Antibody variants against sulfur reduction protein DsrE

Target, bacterial DsrE: MDKTLAFIITKDKHINYIVGLVSAAAKKNYDIKIFIMDRGVFLTENDKFISIIKKNNIGNVSVCEYSCNVNGVSSRTKEFNYASQFENAKMINKLKKHDRIVLF

Starting Fv (heavy chain HC, light chain LC, each numbered sequentially): VH: EVQLLESGGGLVQPGGSLRLSCAASGFTFRTFDMSWVRQAPGKGLEWVSTINDNGNKTYDAESVKGRFTISRDNSKNTLYLQMNSLRAEDTAVYYCAKHGTGWFVSSEEENVPPWGQGTLVTVSS VL: QSALTQPRSVSGSPGQSVTISCTGTRSDIEELEDVSWYQQHPGKAPKVIIYDDSERPSGVPDRFSGSKSGNTASLTISGLQAEDEADYYCSADFDKKMLFGGGTKVTVL

A model of the two together, with the target as the first chain:
């Protein structure tokens, strides 16, 4: 049974730990979903993070557009999905009992 | 508008090979798992293979395991099916399909799982 | 055979309602997930009419409704019309496999 690891990133602290854990999960072939909000949006400007997303072809990276505006993050990366608060409310409901959330 | 456009079907001899393609547009392709589904003449729908969003996990029906290989190129919004060692029972219309709903969609229209017109594969001597 | 069981056929007169059931046949299917319903007219490709258990795509009449409880899903066609005569298939996700029902022929009397 394959497992999804959903990363919810709300803070800009510990960026190296976040990048390391995402990279390790990708090497173990987890299904990776990443949601970035609040001060976590500064991670979208981190070259190490962008590189790991590209290298591992991680397509499900969603960035809260409101959080970007509040924190003055104006850059956009084509690999990320910048969403209004219009996101499908079913994200949490898609997680199955064997899936896990990692919160930063 | 979400669109899926299958191609690459044709007539092939038993034991032959074909490669199917599916061009996707109107949704963020890289965020969805994708599947191939087939329908033999006069029969129901049959799942063939699934590939996850980043392409690192694949799932095959027992009837095609070891013979068919699903793949994707997210930079080209394209899904593929490499079919080897074809048999008469593989004769069908092959459809490309989104598998399930998206985790992070920009609109509800992206969650609609449309079907293309399909591409016919005929395996016959 | 099919991992999902559907009745082979149902029929109704114009204006009536018909319901098609879709039930998991394997004991390891405790709950259906991501249920979709497809309508297929003769010679045509299937068309999605319900997805994500109960969601209706734009352009599909609201007389089509889907529901799900446990290992059973249902498609209800209210106000049956002649153009509803078609084959109907259900599908569900199970460990990234698309399970399909065997199809139900709807006949409008």
């Amino acid at each position: 049974m394959d497992k999804t690891l959903a990363f919810i990133i709300t803070k800009d602290k510990h960026i190296n730990y976040i990048v390391g854990l995402v990279s390790a999960a990708a090497k173990k072939n987890y299904d990776i979903k990443i949601f970035i909000m609040d001060r976590g949006v500064f991670l979208t400007e981190n070259d190490k993070f962008i590189s790991i997303i590209k290298k591992n072809n991680i397509g499900n990276v969603s960035v809260c557009e409101y959080s970007c505006n509040v924190n003055g993050v104006s850059s956009r990366t084509k690999e990320f999905n910048y969403a209004s608060q219009f996101e499908n409310a079913k994200m949490i409901n898609k997680l199955k009992k064997h899936d896990r959330i990692v919160l930063f | 508008e979400v669109q899926l456009l299958e191609s690459g079907g044709g007539l092939v001899q038993p034991g032959g090979s074909l490669r199917l393609s599916c061009a996707a547009s109107g949704f963020t392709f890289r965020t969805f798992d994708m599947s191939w589904v087939r329908q033999a003449p006069g029969k129901g729908l049959e799942w063939v293979s699934t590939i996850n969003d980043n392409g690192n996990k694949t799932y095959d029906a027992e009837s095609v395991k070891g013979r068919f290989t699903i793949s994707r190129d997210n930079s080209k919004n394209t899904l593929y099916l490499q079919m080897n060692s074809l048999r008469a029972e593989d004769t069908a219309v092959y459809y490309c399909a989104k598998h399930g709903t998206g985790w992070f969609v920009s609109s509800e229209e992206e969650n609609v799982p449309p079907w293309g017109q399909g591409t016919l594969v005929t395996v016959s001597s | 055979q099919s991992a999902l069981t559907q009745p082979r056929s149902v029929s109704g007169s114009p204006g009536q309602s018909v319901t098609i059931s879709c039930t998991g046949t394997r004991s390891d299917i405790e709950e259906l997930e991501d249920v979709s319903w497809y309508q297929q007219h003769p010679g045509k490709a299937p068309k999605v009419i319900i997805y994500d258990d109960s969601e209706r795509p734009s352009g599909v009449p609201d007389r089509f409704s889907g529901s799900k409880s446990g290992n059973t899903a249902s498609l209800t066609i209210s106000g049956l019309q002649a153009e509803d005569e078609a084959d109907y298939y259900c599908s569900a996700d199970f460990d990234k496999k698309m399970l399909f029902g065997g199809g139900t022929k709807v006949t409008v009397l």

All structures and changes in binding described here were computed, not measured.

The first variant was HC W103F/LC K96Y. HC W103, in CDR-H3, lay against target T4, K33, M91, K94 and L95, while LC K96 only grazed target D31. As for this pair, the binder ended up with far worse predicted binding. No reliable complex emerged. A smaller ring may have underfilled the broad tryptophan site, though the LC mutation could also have contributed.

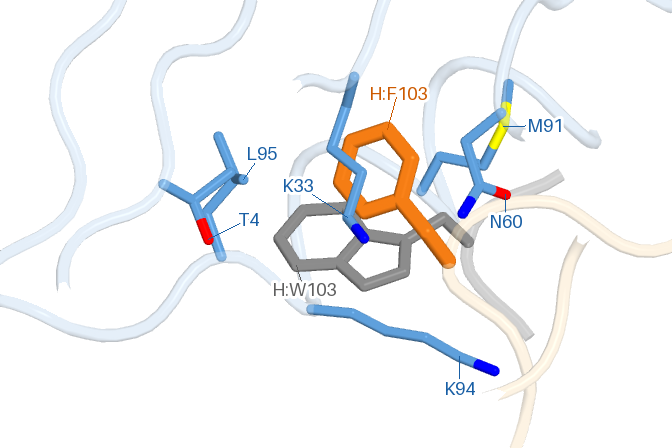
HC W103F near target K33, M91, K94 and L95, with the old side chain gray, the new one orange and the target blue. Here and below, any dashes link polar atoms that lie close in one sampled model; the text counts only contacts that most of the models share.

HC F104Q/LC D52N replaced a ring resting on target K33, I34, F35, N60, S62 and M91, and an aspartate with no steady contact. Placed in the parent sequence, the pair shifted predicted binding very unfavorably. The pose was uncertain, plausibly because a polar amide suited this partly hydrophobic patch poorly.

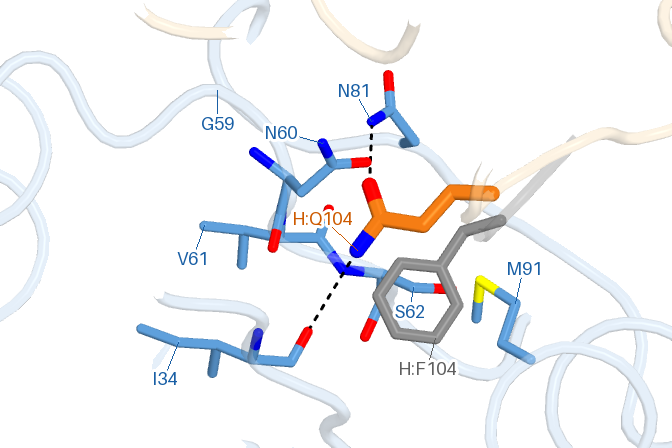
HC F104Q near target I34, N60, S62 and M91.

Next, HC T31V/N54H was examined. HC T31 (CDR-H1) and N54 (CDR-H2) packed and made backbone hydrogen bonds with target N60 and N57, respectively. Predicted binding was diminished. Without a dependable pose, the cause remained unclear.

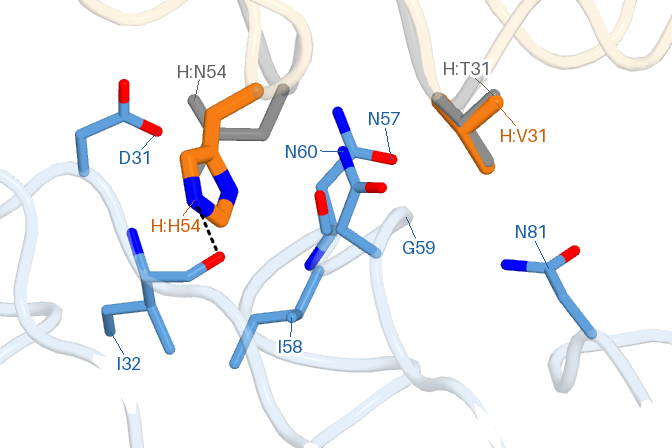
HC T31V/N54H near target N57, I58 and N60.

HC T31L/N54D changed the same residues beside target N60 and N57. This variant was predicted to bind about equally. HC L31 kept the backbone bond and reached target N81. HC D54 touched target I58 and bonded to the G59 backbone, but sat near the like charge of D31, while HC R30 lost hydrogen bonds. Gains and losses may have cancelled, and the parent was kept.

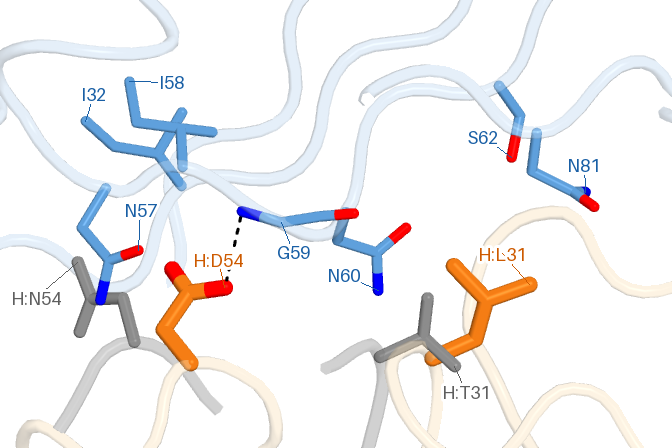
HC T31L/N54D near target I58, G59, N60 and N81.

In HC K57L/S106K, the old K57 formed a salt bridge with target D2 and bonded to the N29 backbone, whereas S106 had no steady contact. According to the model, the pair increased binding, and it became the parent sequence. HC L57 packed on target N29 and D31, HC N56 gained a bond to the target Y30 backbone, and HC K106 made no stable contact. Snug packing may have been worth more than the salt bridge.

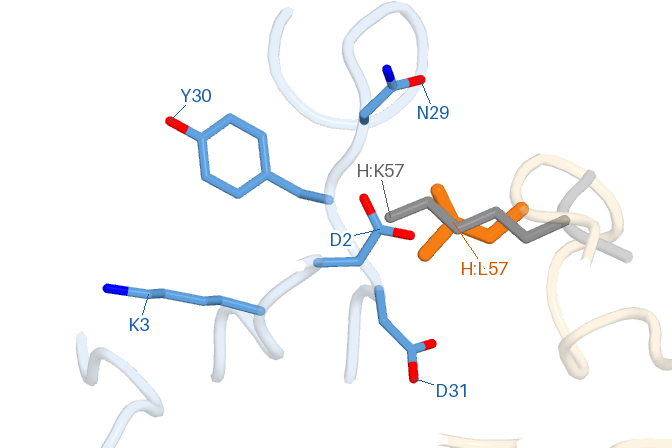
HC K57L near target D2, N29 and D31.

HC L57K/G102D removed the leucine from target N29 and D31 and altered a glycine that brushed target K94. The comment on this prediction: it seemed to hurt binding badly. No trustworthy pose formed. Since lysine had been accommodated in the starting design, suspicion fell on the aspartate, which may have crowded or strained CDR-H3.

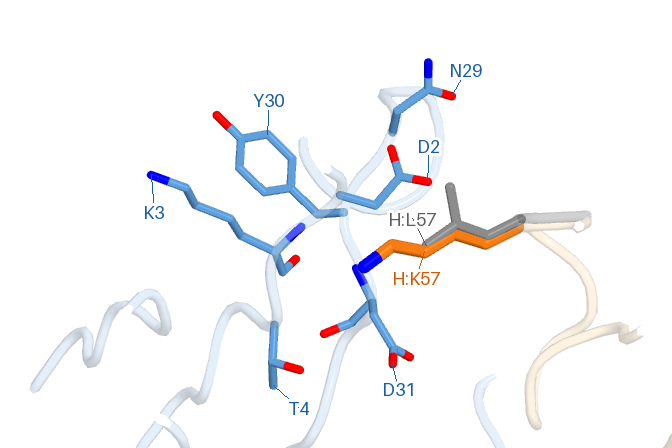
HC L57K, laid onto the earlier design's pose, near target D2, N29 and D31.

Before HC N54Y/W103V, N54 skimmed the target around I32 and I58, and W103 covered target K33, N60, M91, K94 and L95. With these mutations, the binder ended up binding worse in the model. The pose shifted. HC Y54 packed on target I32 and I58 through N60, but HC V103 retained only M91, suggesting that valine was too small for that site.

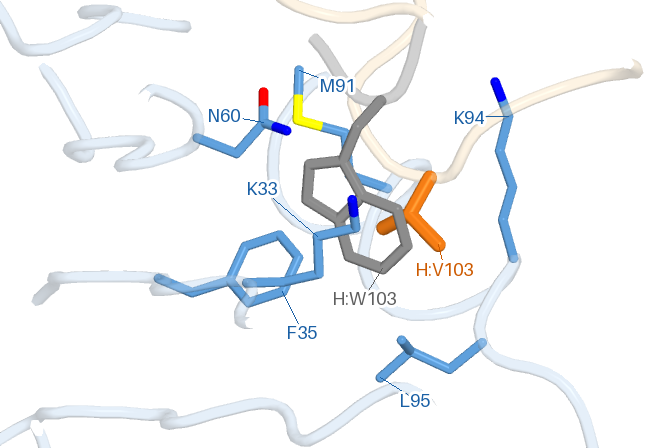
HC W103V near target K33, M91, K94 and L95.

HC D53P/N54G removed the lightly touching N54 and an aspartate that paired with target K33 and bonded to N60 but lay near the acidic D31. In the parent sequence, the pair shifted predicted binding favorably and was carried forward. Both new residues made only faint contact, but HC G102 bonded to target K94, and HC W103 gained target I34 and a bond to the M91 backbone. Relieved repulsion or a reshaped CDR-H2 may have let CDR-H3 settle.

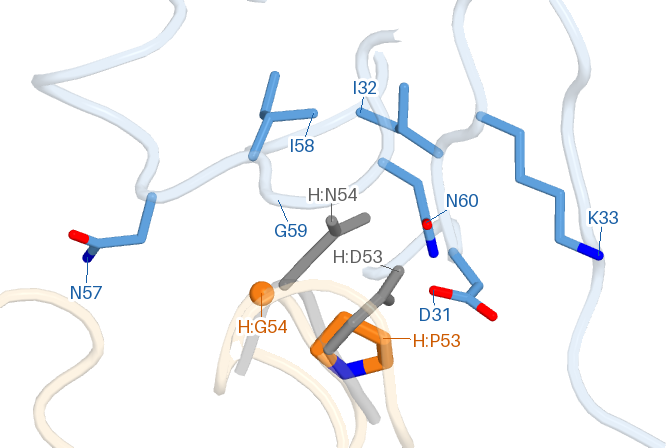
HC D53P/N54G near target D31, K33, N57 and N60.

HC T31N/G54N was then examined. T31 sat on target N60, and G54 was just within reach of target N56 and N57. Computed binding was reduced. HC N31 added hydrogen bonds to target N60 and N81, while HC N54 hardly engaged anything. The contacts did not explain the decline.

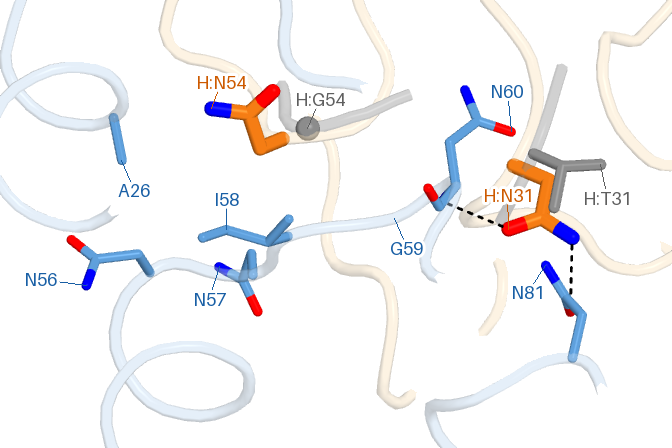
HC T31N/G54N near target N57, N60 and N81.

HC G54N/K106S restored starting residues in place of the glycine near target N56 and N57 and a lysine grazing target E87. This variant probably bound worse, going by the prediction. HC N54 touched target I58, and HC S106 still grazed E87. The loop may have preferred glycine to asparagine, or a weak attraction to E87 may have been lost.

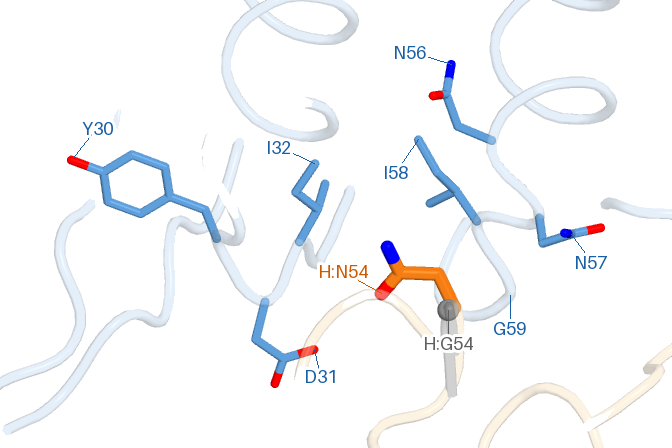
HC G54N near target N56, N57 and I58.

HC G54F/F104W enlarged both that glycine and the ring now lying on target N81, A83 and M91. According to the model, binding decreased sharply. No credible pose was found, and either bulky group might have prevented seating.

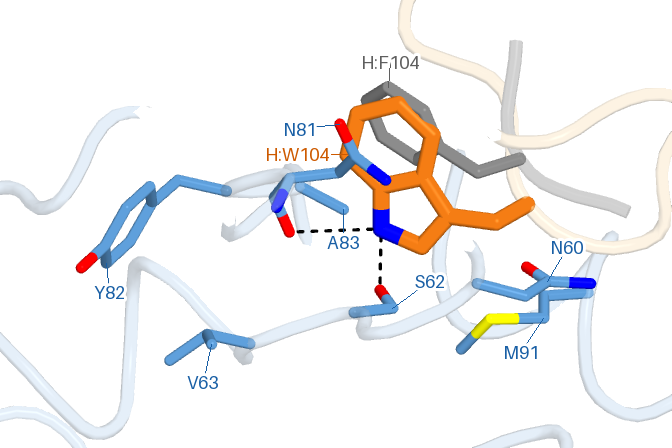
HC F104W near target N81, A83 and M91.

HC F104I/P113A replaced the same ring on target N81, A83 and M91, along with a CDR-H3 proline lacking steady contact. The pair seemed to help predicted binding and entered the parent sequence. HC I104 packed on target N60, S62, N81 and M91, while HC A113 stayed out of contact. A compact, branched hydrophobe may have fitted better, although an effect of alanine on the loop was not excluded.

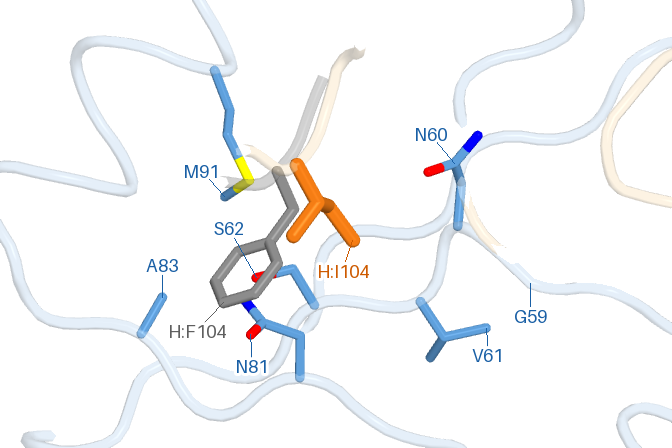
HC F104I near target N60, S62, N81 and M91.

HC G54N/I104F reverted the glycine beside target N56 and N57 and the isoleucine on target N60, S62, N81 and M91. The binder ended up with weaker predicted binding. HC F104 traded target N60 and S62 for A83, and HC N54 was again loosely engaged. Every return to N54 had accompanied a decline, though always with another mutation.

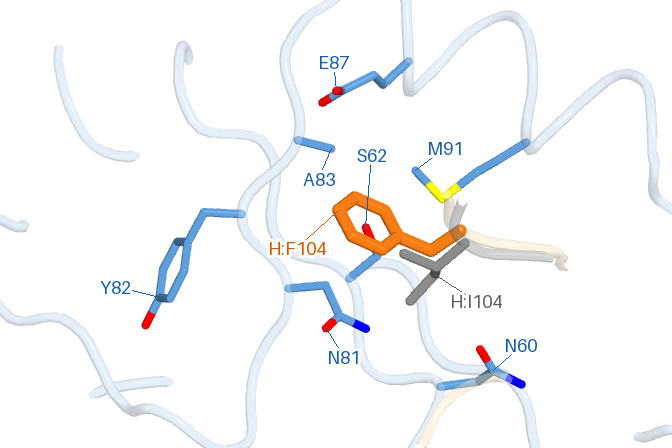
HC I104F near target N60, S62, A83 and M91.

HC R30L/I104N changed that isoleucine and an arginine that lay on target G59 and E79 and bonded to the K78 and E79 backbones. Placed in the parent, the pair shifted modelled binding unfavorably. HC L30 touched target N57 and G59 without hydrogen bonding, and HC N104 kept only N81. New salt bridges elsewhere, to target K90 and K96, apparently did not compensate.

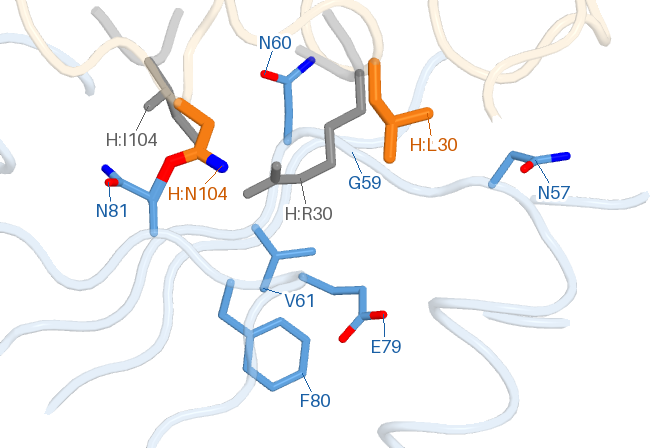
HC R30L/I104N near target N57, G59, E79 and N81.

Next came HC T31R/P53S. T31 by now only brushed target G59 and N60, and P53 brushed target D31, N57 and N60. Predicted binding was enhanced, and this became the parent. HC R31 packed on and bonded with target G59 and N60. HC S53 bonded to N60 as the original aspartate had, and likely suited the neighborhood of target D31 better by being neutral.

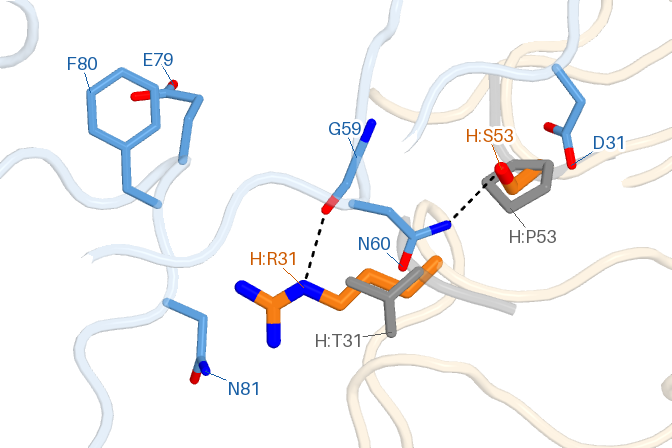
HC T31R/P53S near target D31, G59 and N60.

In HC N56S/I104F, the old N56 bonded to the target A26 and Y30 backbones, and I104 rested on target N60 through S62, N81 and M91. This variant was expected to bind far worse. HC S56 lost its bonds, probably being too short. HC F104 gave up target N60 and V61, and HC R31 lost target G59, so the damage may have been shared.

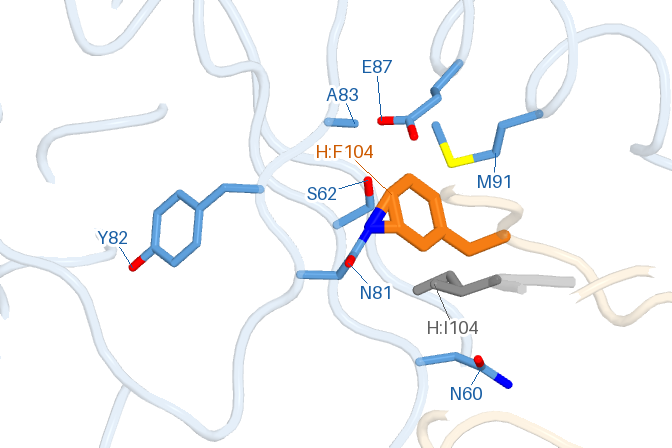
HC I104F near target N60, S62, N81 and M91.

HC R31Q/G54M replaced the arginine on target G59 and N60 and the glycine near target N56 and N57. According to the model, binding increased, and both were retained. HC Q31 preserved the hydrogen bonds, while HC M54 packed on target A26, D31, I32 and I58. Flexible methionine plausibly filled a largely nonpolar recess that glycine had left empty.

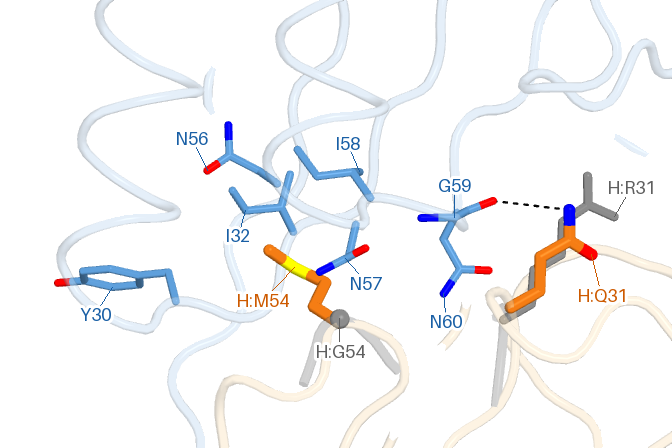
HC R31Q/G54M near target I32, I58, G59 and N60.

HC L57W/LC E33Q altered the leucine on target K3, N29 and D31 and a glutamate salt-bridged to target K96. The pair seemed to hurt predicted binding. HC W57 held only N29, LC Q33 lost steady contact, and HC M54 left target A26. Excess bulk, the lost charge pair or both could have been responsible.

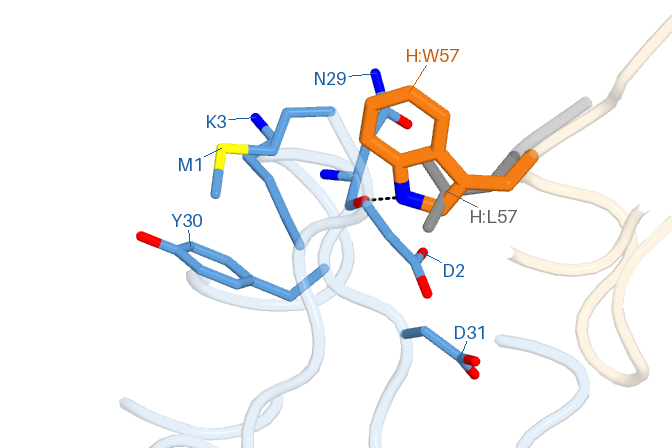
HC L57W near target K3, N29 and D31.

The best design carried HC T31Q/D53S/N54M/K57L/F104I/S106K/P113A and an unchanged LC. It had a confidently modelled interface and was predicted to bind far better than the start.

Final sequence: VH: EVQLLESGGGLVQPGGSLRLSCAASGFTFRQFDMSWVRQAPGKGLEWVSTINSMGNLTYDAESVKGRFTISRDNSKNTLYLQMNSLRAEDTAVYYCAKHGTGWIVKSEEENVAPWGQGTLVTVSS VL: QSALTQPRSVSGSPGQSVTISCTGTRSDIEELEDVSWYQQHPGKAPKVIIYDDSERPSGVPDRFSGSKSGNTASLTISGLQAEDEADYYCSADFDKKMLFGGGTKVTVL

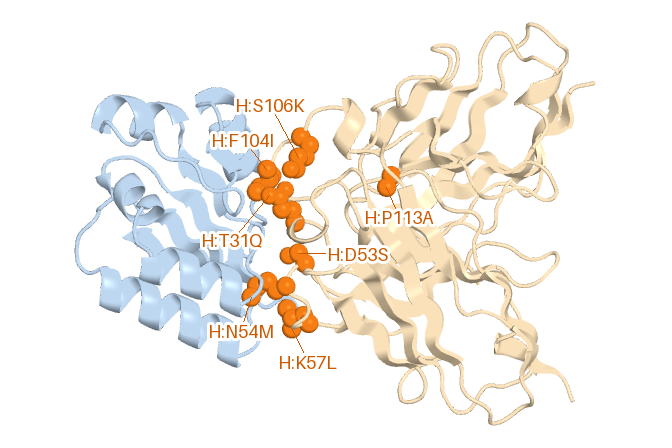
The whole final complex, with the target pale blue, the binder pale orange and side chains differing from the start as orange spheres.

Because mutations came in pairs, individual preferences remained inferences. The predictions favored a hydrophobic CDR-H3 around target M91: tryptophan at HC 103, compact isoleucine at HC 104, and valine at HC 105, preceded by glycine at HC 102. In CDR-H2 they favored methionine at HC 54 against target I32 and I58, leucine at HC 57, neutral serine at HC 53 for target N60, and asparagine at HC 56 for the target Y30 backbone. Long polar side chains at HC 30 and 31 reached the target K78 and G59 backbones, and acidic LC E33 paired with target K96.

The predictions argued against shrinking HC 103 or 56, polar residues or tryptophan at HC 104, aspartate at HC 102, and large rings at HC 54 or 57. Extra hydrogen bonds or salt bridges were no guarantee of better predicted binding.